Side-chain changes in a minibinder against a bacterial four-helix bundle protein

The site on this bacterial four-helix bundle protein posed a mixed chemical problem. Acidic and basic side chains lay close together along a helix, beside glycines that left the backbone exposed and a group of aromatic rings. A binder had to cover the nonpolar surface while accommodating charges of both signs. All structures were models, and the binding outcomes drawn from them were predictions, not measurements.

Target sequence: MQDIRGSGYQGSDKAKQEEKPVAGFEKLWVWQKAHQLMQEIHKFCITLPREEKFRIQDQIERSSSSVCDNIAEGYTTYYYNDKIKGFNIARKEAGETQNHIRKLSGKKYLGPKESQMWVECYEEIIRGINGYMRYVREKKGVER

Starting binder sequence: MPHLTPEERAELERKLNPALRAARRVKRLEADPRSSPEAIRKAKEDYYEEQGVLFAFLEPHGVPLEPFIRRLAQ

Co-folded model of the target and the binder:
């Protein structure tokens, strides 16, 4: 009864992609979008020529991973000032990633349609992070 | 929706209403062929920021986002 157990759970790309959120930051919309973009960028970078491995590939994989890392850190840390620091770094790294995406397009590794979609997704993340920081500042200001 | 206190419901309205206004402004500008790309871009930036404030409030209270995403899209 292969239908009952084996291939339905092990061979499906759909089943492999359904990790369940556990950490609090995994429920954040901005983290989910940043994480998805990081995975897409990683998959794309596999297609780059070997000479880019320690150049644009290293740069964009570092910066896109750092967006995720710093959103998670900003959420997890306790003090409001530390949250703002983490979120601000995440915003900076998202902008840096947008710059790297445009370099990929400029070098003709990435088509203009895909470049535009990724840059717009990071713009949403940047503005969402601005909203999160504004909320945190409002809570800090109320707690004088 | 989870059971919010009266103060939390008031805070929700204070964050929801600006997000709704920003979303409606984007739709108006997008529907008007005379809108400049700059005006639309600015309106979208404002909307994403207000949405971020709303979601920053909702997520710690365990409120599902999907109904609000749907409402903002209308």
């Amino acid at each position: 009864m292969q239908d009952i157990r084996g291939s339905g759970y092990q061979g499906s790309d759909k089943a492999k992609q359904e990790e369940k959120p556990v950490a609090g930051f995994e429920k954040l919309w901005v983290w989910q979008k940043a994480h998805q973009l990081m995975q897409e960028i990683h998959k794309f970078c596999i297609t780059l020529p070997r000479e880019e491995k320690f150049r644009i590939q290293d740069q964009i994989e570092r910066s896109s991973s750092s967006v995720c890392d710093n959103i998670a850190e900003g959420y997890t840390t306790y003090y409001y000032n530390d949250k703002i620091k983490g979120f601000n770094i995440a915003r900076k790294e998202a902008g840096e990633t947008q710059n790297h995406i445009r370099k990929l397009s400029g070098k003709k590794y990435l088509g203009p349609k895909e470049s535009q979609m990724w840059v717009e997704c990071y713009e949403e993340i940047i503005r969402g992070i601005n909203g999160y920081m504004r909320y945190v500042r409002e809570k800090k200001g109320v707690e004088r | 929706m989870p059971h919010l206190t009266p103060e939390e419901r008031a805070e929700l309205e204070r964050k929801l209403n600006p997000a709704l206004r920003a979303a409606r402004r984007v739709k108006r500008l997008e529907a008007d062929p005379r809108s400049s790309p700059e005006a639309i871009r600015k309106a979208k930036e404002d909307y994403y920021e207000e949405q971020g404030v709303l979601f920053a409030f909702l997520e710690p209270h365990g409120v599902p986002l999907e109904p609000f995403i749907r409402r903002l899209a209308q």

The 74-residue binder met the target mainly through its second helix, which faced the target's Lys27 to Trp29 and its helical stretch from Glu120 to Lys139. Each variant was made from the running best, initially the starting design, and compared with it.

1. Y48H/E49W was predicted to destabilize the complex greatly. The binder's Tyr48 had hydrogen-bonded to the target's Glu124 and lain against Arg127, while Glu49 had formed a salt bridge with Arg134. No reliable binding arrangement emerged, so a smaller ring and a lost charge were only possible causes.

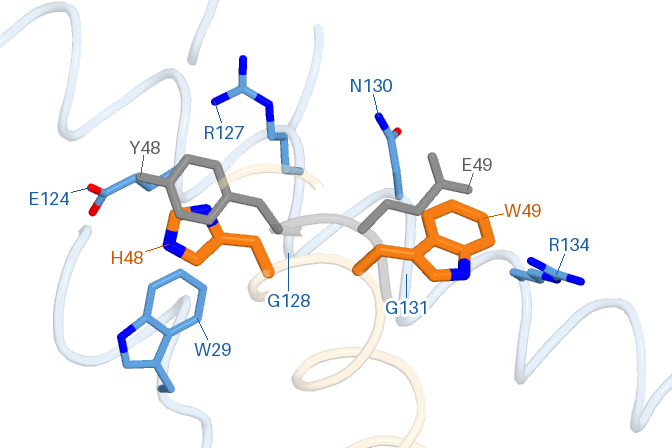
Y48H/E49W near Glu124, Arg127 and Arg134, with old side chains in gray, new ones in orange and target residues in blue. Dashes in these pictures mark polar contacts in a single prediction; the text follows the consensus of the predictions, so the two can differ.

2. E50R/F55H gave a much poorer predicted binder, which could not be placed with confidence. Glu50 had paired with the target's Arg134, and Phe55 had rested on the target's Trp29. Arginine plausibly turned attraction into repulsion, while histidine offered a smaller, more polar ring.

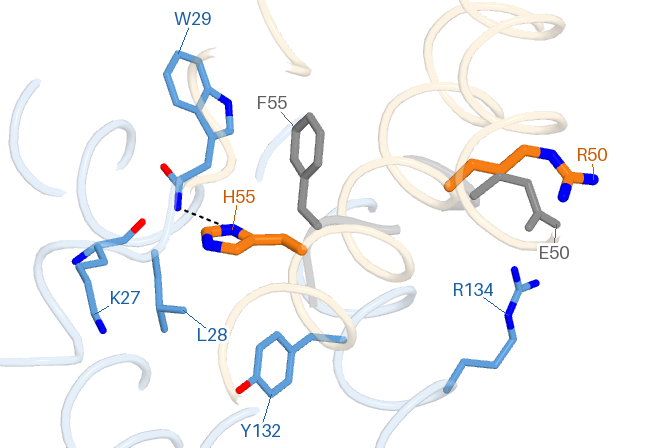
E50R/F55H with the target's Trp29 and Arg134.

3. E45Q/Y48W was far superior by the score and became the running best. Glu45 had formed a salt bridge with the target's Arg127 but sat close to the like charge of Glu123. Neutral Gln45 hydrogen-bonded to Glu123 and packed against both. Trp48 gave up the tyrosine's hydrogen bond to Glu124 but extended its packing from Glu124 and Arg127 to Glu120 and Glu123. The binder's Gln51 also reached the target's Trp29. Relieved repulsion and broader coverage could both have contributed.

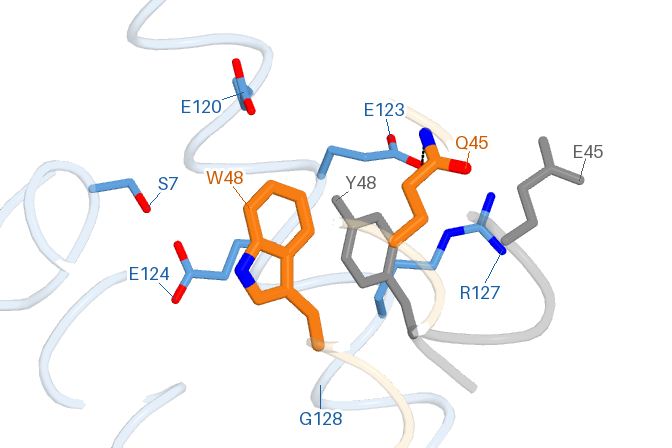
E45Q/Y48W with the target's Glu120, Glu123, Glu124 and Arg127.

4. V26Y/Q51I/A56S was far inferior by the score. Tyr26, in the binder's first helix, gained contact with the target's Ile4, and Ile51 still lay against the target's Trp29. Ser56 kept alanine's contact with Tyr135 but not with Tyr132, and the binder's Glu59 left the target's Leu28. A hydroxyl may have suited this aromatic patch poorly, although the binder's Phe55 gained contacts there.

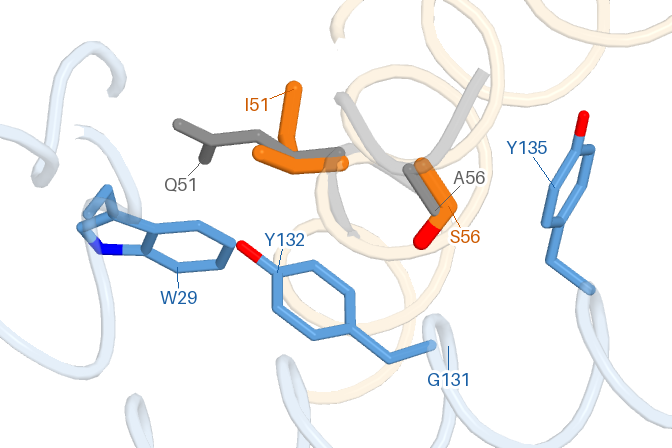
Q51I and A56S with the target's Trp29, Tyr132 and Tyr135.

5. T5S/Q51R/P60V was predicted to stabilize the complex and was carried forward as the running best. Arg51 stayed against the target's Trp29 and added a salt bridge with Glu124. Val60 packed on Tyr135, where proline had made no steady contact, while loop position 5 remained outside the interface. The binder also gained hydrogen bonds from Gln45 to the target's Arg127 and from the Glu59 backbone to the target's Lys27. Arg51 and Val60 were the likelier contributors, but neither was tested alone.

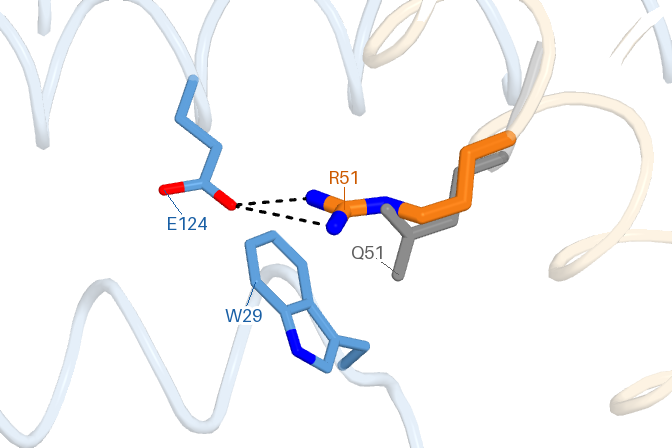
Q51R with the target's Trp29 and Glu124.

6. Q45Y/R51A/F55S yielded a poorer predicted binder. Tyr45 packed against the target's Glu123 and Arg127 without glutamine's hydrogen bonds, Ala51 lost the salt bridge to Glu124, and Ser55 touched Tyr132 instead of Trp29. The binder's Glu59 also lost its hydrogen bonds to the target's Lys27 and Trp29. The remaining packing apparently could not make up for these losses.

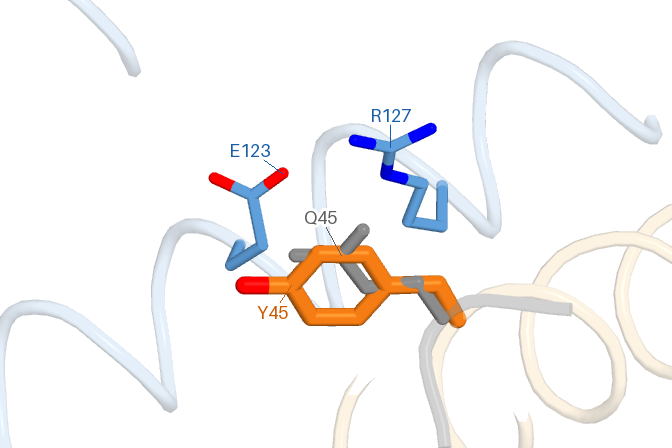
Q45Y with the target's Glu123 and Arg127.

7. W48Q/F55L/F57Y was predicted to destabilize the complex substantially. Gln48 touched the target's Trp29 and Glu124 but left Glu120, Glu123 and Arg127, and the binder's Gln45 lost its hydrogen bonds. Leu55 only grazed Trp29, whereas Tyr57 preserved the contact with Tyr135. Removing the rings at 48 and 55 was the likelier explanation.

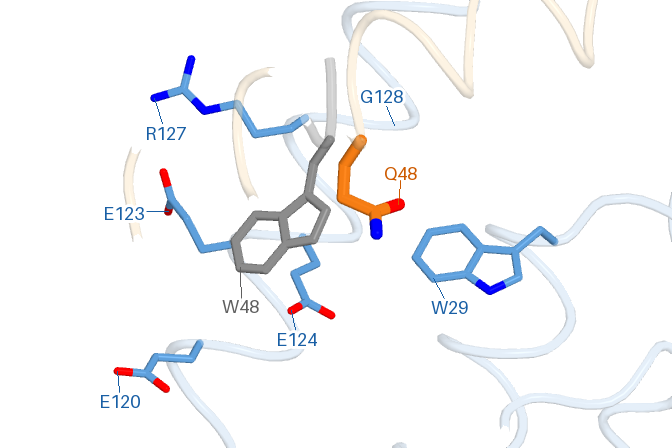
W48Q with the target's Trp29, Glu120, Glu123, Glu124 and Arg127.

8. Q45W/W48H/F55V proved far inferior by the score, and the binder shifted on the target. Trp45 lay against the target's Glu123 and Arg127 without hydrogen bonding, His48 retained only Glu124, and Val55 left Trp29 and merely brushed Tyr132. Tryptophan at 45 thus did not appear to compensate for smaller side chains at 48 and 55.

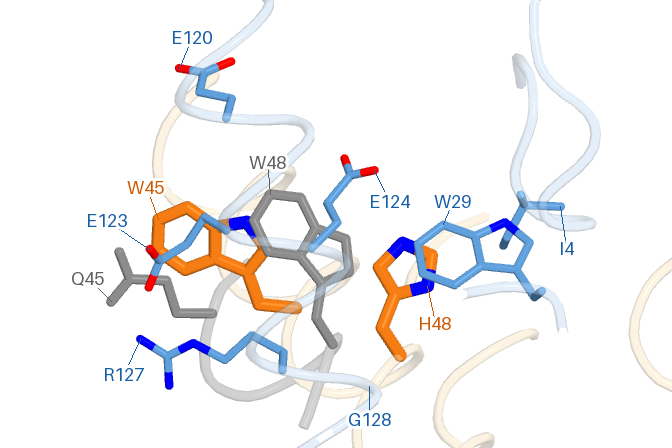
Q45W and W48H with the target's Glu120, Glu123, Glu124 and Arg127.

9. E59K/V60L was a much poorer predicted binder, with no dependable model of the complex. The side chain of Glu59 had hydrogen-bonded to the target's Tyr132 and Trp29 backbone, and Val60 had touched Tyr135. Lysine could not accept such bonds and brought positive charge near the target's Lys27, which may have mattered more than the larger leucine.

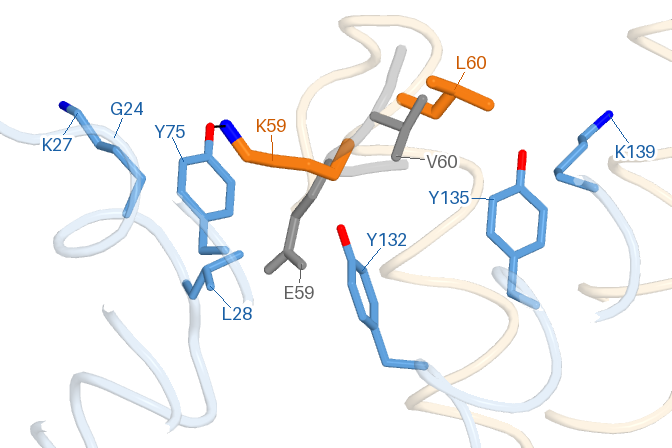
E59K/V60L with the target's Lys27, Leu28, Tyr132 and Tyr135.

10. E49Q/V53Q/F57M was predicted to destabilize the complex severely, leaving its geometry uncertain. The changes removed a charge paired with the target's Arg134, a compact side chain over Gly131 and a ring against Tyr135. Because glycine has no side chain, the helices could approach closely there, a fit that probably suited valine better than a longer, polar glutamine.

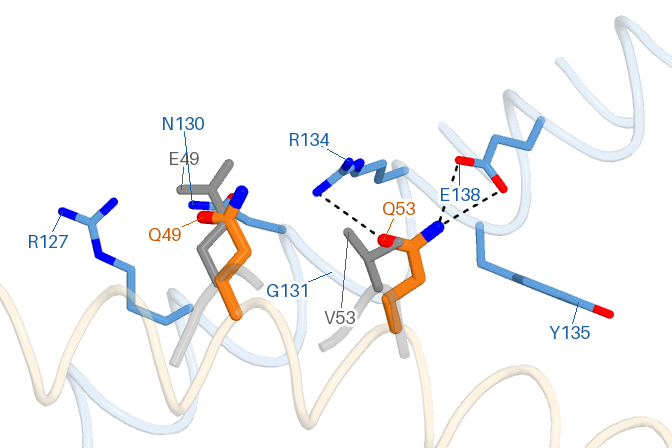
E49Q and V53Q with the target's Asn130, Gly131 and Arg134.

11. V53D/E59Y was inferior by the score. Asp53 kept valine's packing and gained a salt bridge with the target's Arg134, but approached the like charge of Glu138. Tyr59 packed against the target's Lys27, Leu28 and Tyr132 and still bonded to the Trp29 backbone, yet lost the hydrogen bonds to Lys27 and Tyr132. These costs seemed to outweigh the new ion pair.

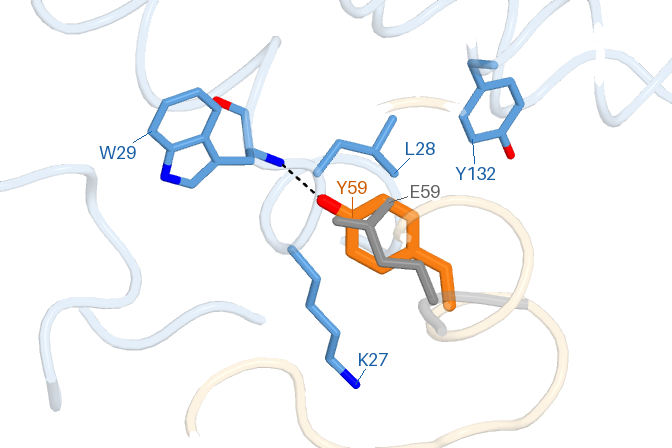
E59Y with the target's Lys27, Leu28, Trp29 and Tyr132.

12. F55K/F57E produced a far poorer predicted binder, for which no convincing placement was found. The two phenylalanines had lain against the target's Trp29 and Tyr135, respectively. Charged replacements would be costly to strip of water and would offer those rings less nonpolar surface.

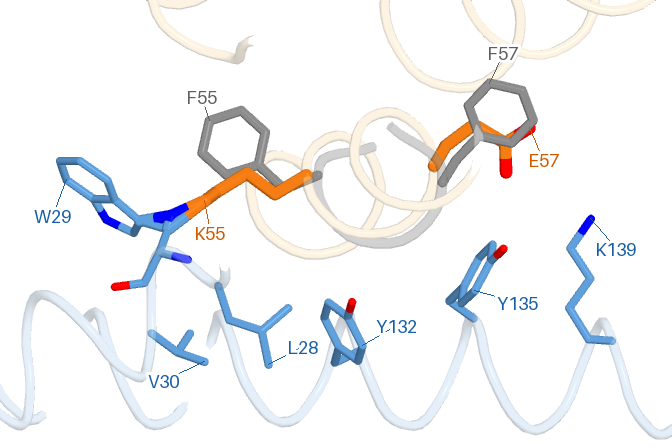
F55K/F57E with the target's Trp29, Tyr132 and Tyr135.

13. W48Y/E49D was markedly inferior by the score. Tyr48 hydrogen-bonded to the target's Glu120 but no longer covered Glu123, and the shorter Asp49 paired with Arg127 instead of Arg134. In the binder's first helix, Glu11 and Lys15 lost their salt bridges to the target's Lys139 and Glu138. Even conservative changes, it seemed, could disturb distant contacts.

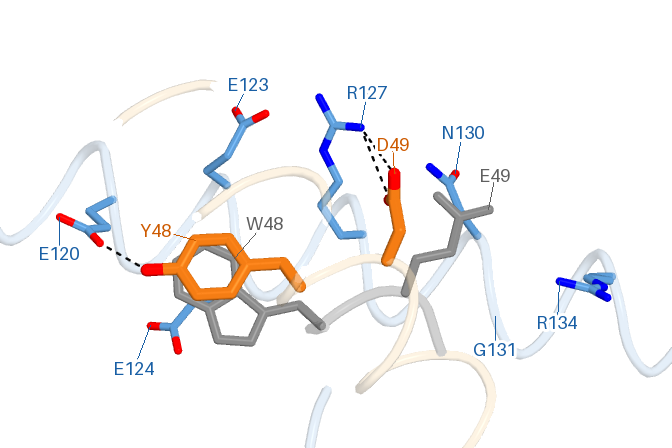
W48Y/E49D with the target's Glu120, Glu123, Arg127 and Arg134.

14. K15R/E49R/E59D was predicted to destabilize the complex strongly, and the binder's position could not be established. Arg15 kept the charge that had paired with the target's Glu138, but position 49 now had the same charge as its former partner, Arg134. Asp59 may also have been too short to reach the target's Tyr132 and Trp29 backbone.

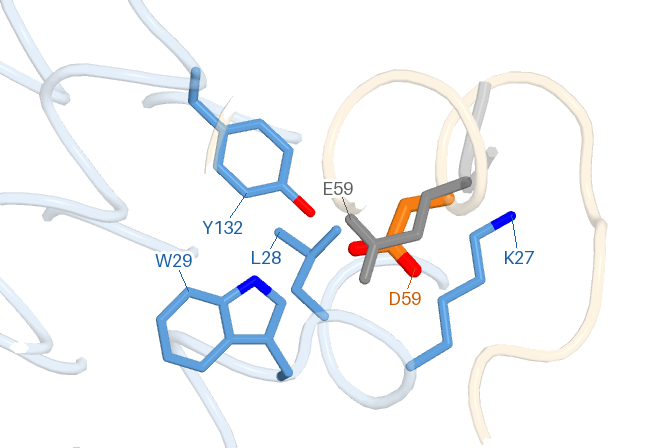
E59D with the target's Lys27, Leu28, Trp29 and Tyr132.

15. R51Y/V53E was a considerably poorer predicted binder. Tyr51 kept contact with the target's Trp29 but lost the salt bridge to Glu124. Glu53, like aspartate before it, paired with Arg134 while coming close to Glu138. The binder shifted, gaining some contacts but losing the hydrogen bonds of Gln45. An acid at 53 again appeared to be a poor exchange for valine.

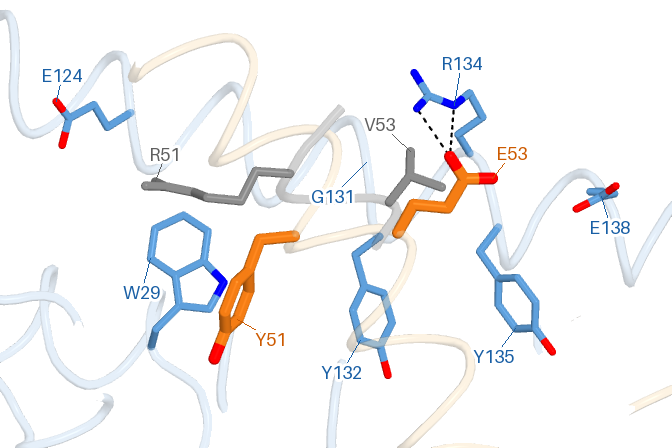
R51Y/V53E with the target's Trp29, Glu124, Gly131, Arg134 and Glu138.

16. A56V/L65A was inferior by the score. Val56 touched the target's Tyr132 and Tyr135, as alanine had, while Ala65 in the binder's third helix gave up a marginal contact with the target's Trp29. The Glu59 backbone also lost its hydrogen bond to the target's Lys27. Crowding at 56 was possible, but these small differences did not clearly explain the result.

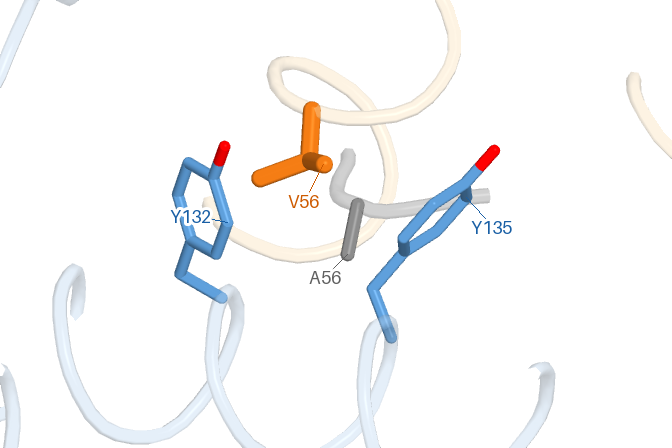
A56V with the target's Tyr132 and Tyr135.

The best design overall was variant 5, which carried T5S/E45Q/Y48W/Q51R/P60V. It was far superior to the start by the score, and its interface was modelled with confidence.

Final binder sequence: MPHLSPEERAELERKLNPALRAARRVKRLEADPRSSPEAIRKAKQDYWEERGVLFAFLEVHGVPLEPFIRRLAQ

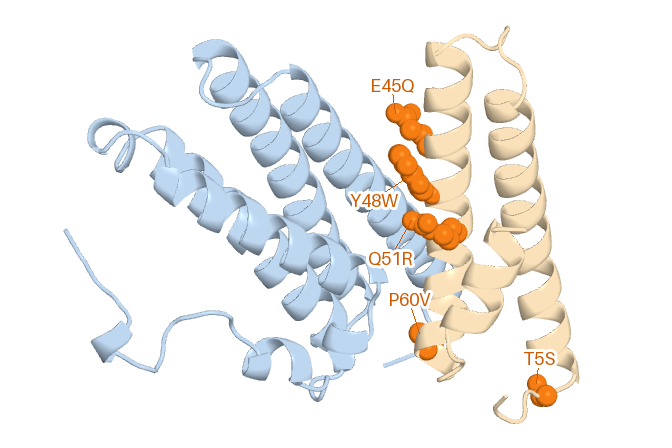
The final complex, with the target in pale blue, the binder in pale orange and side chains that differ from the start as orange spheres.

Because changes always came in groups, the preferences at single positions remained inferences. Against the target's charged patch from Glu120 to Arg127, the predictions favored neutral, hydrogen-bonding glutamine at binder position 45, broad tryptophan at 48, and arginine at 51 to span Trp29 and Glu124. They favored glutamates at 49 and 50 for the target's Arg134, compact valine at 53 over Gly131, and alanine at 56 against Tyr132 and Tyr135. Phenylalanine at 55 covered Trp29, while phenylalanine at 57 and valine at 60 covered Tyr135. Glutamate at 59 supplied hydrogen bonds at the edge of this aromatic patch, and the binder's Glu11, Lys15 and Lys44 added peripheral salt bridges. The predictions argued against positive charge facing Arg134, an acid at 53 near Glu138, smaller side chains at 48 or 55, and charged replacements for the two phenylalanines.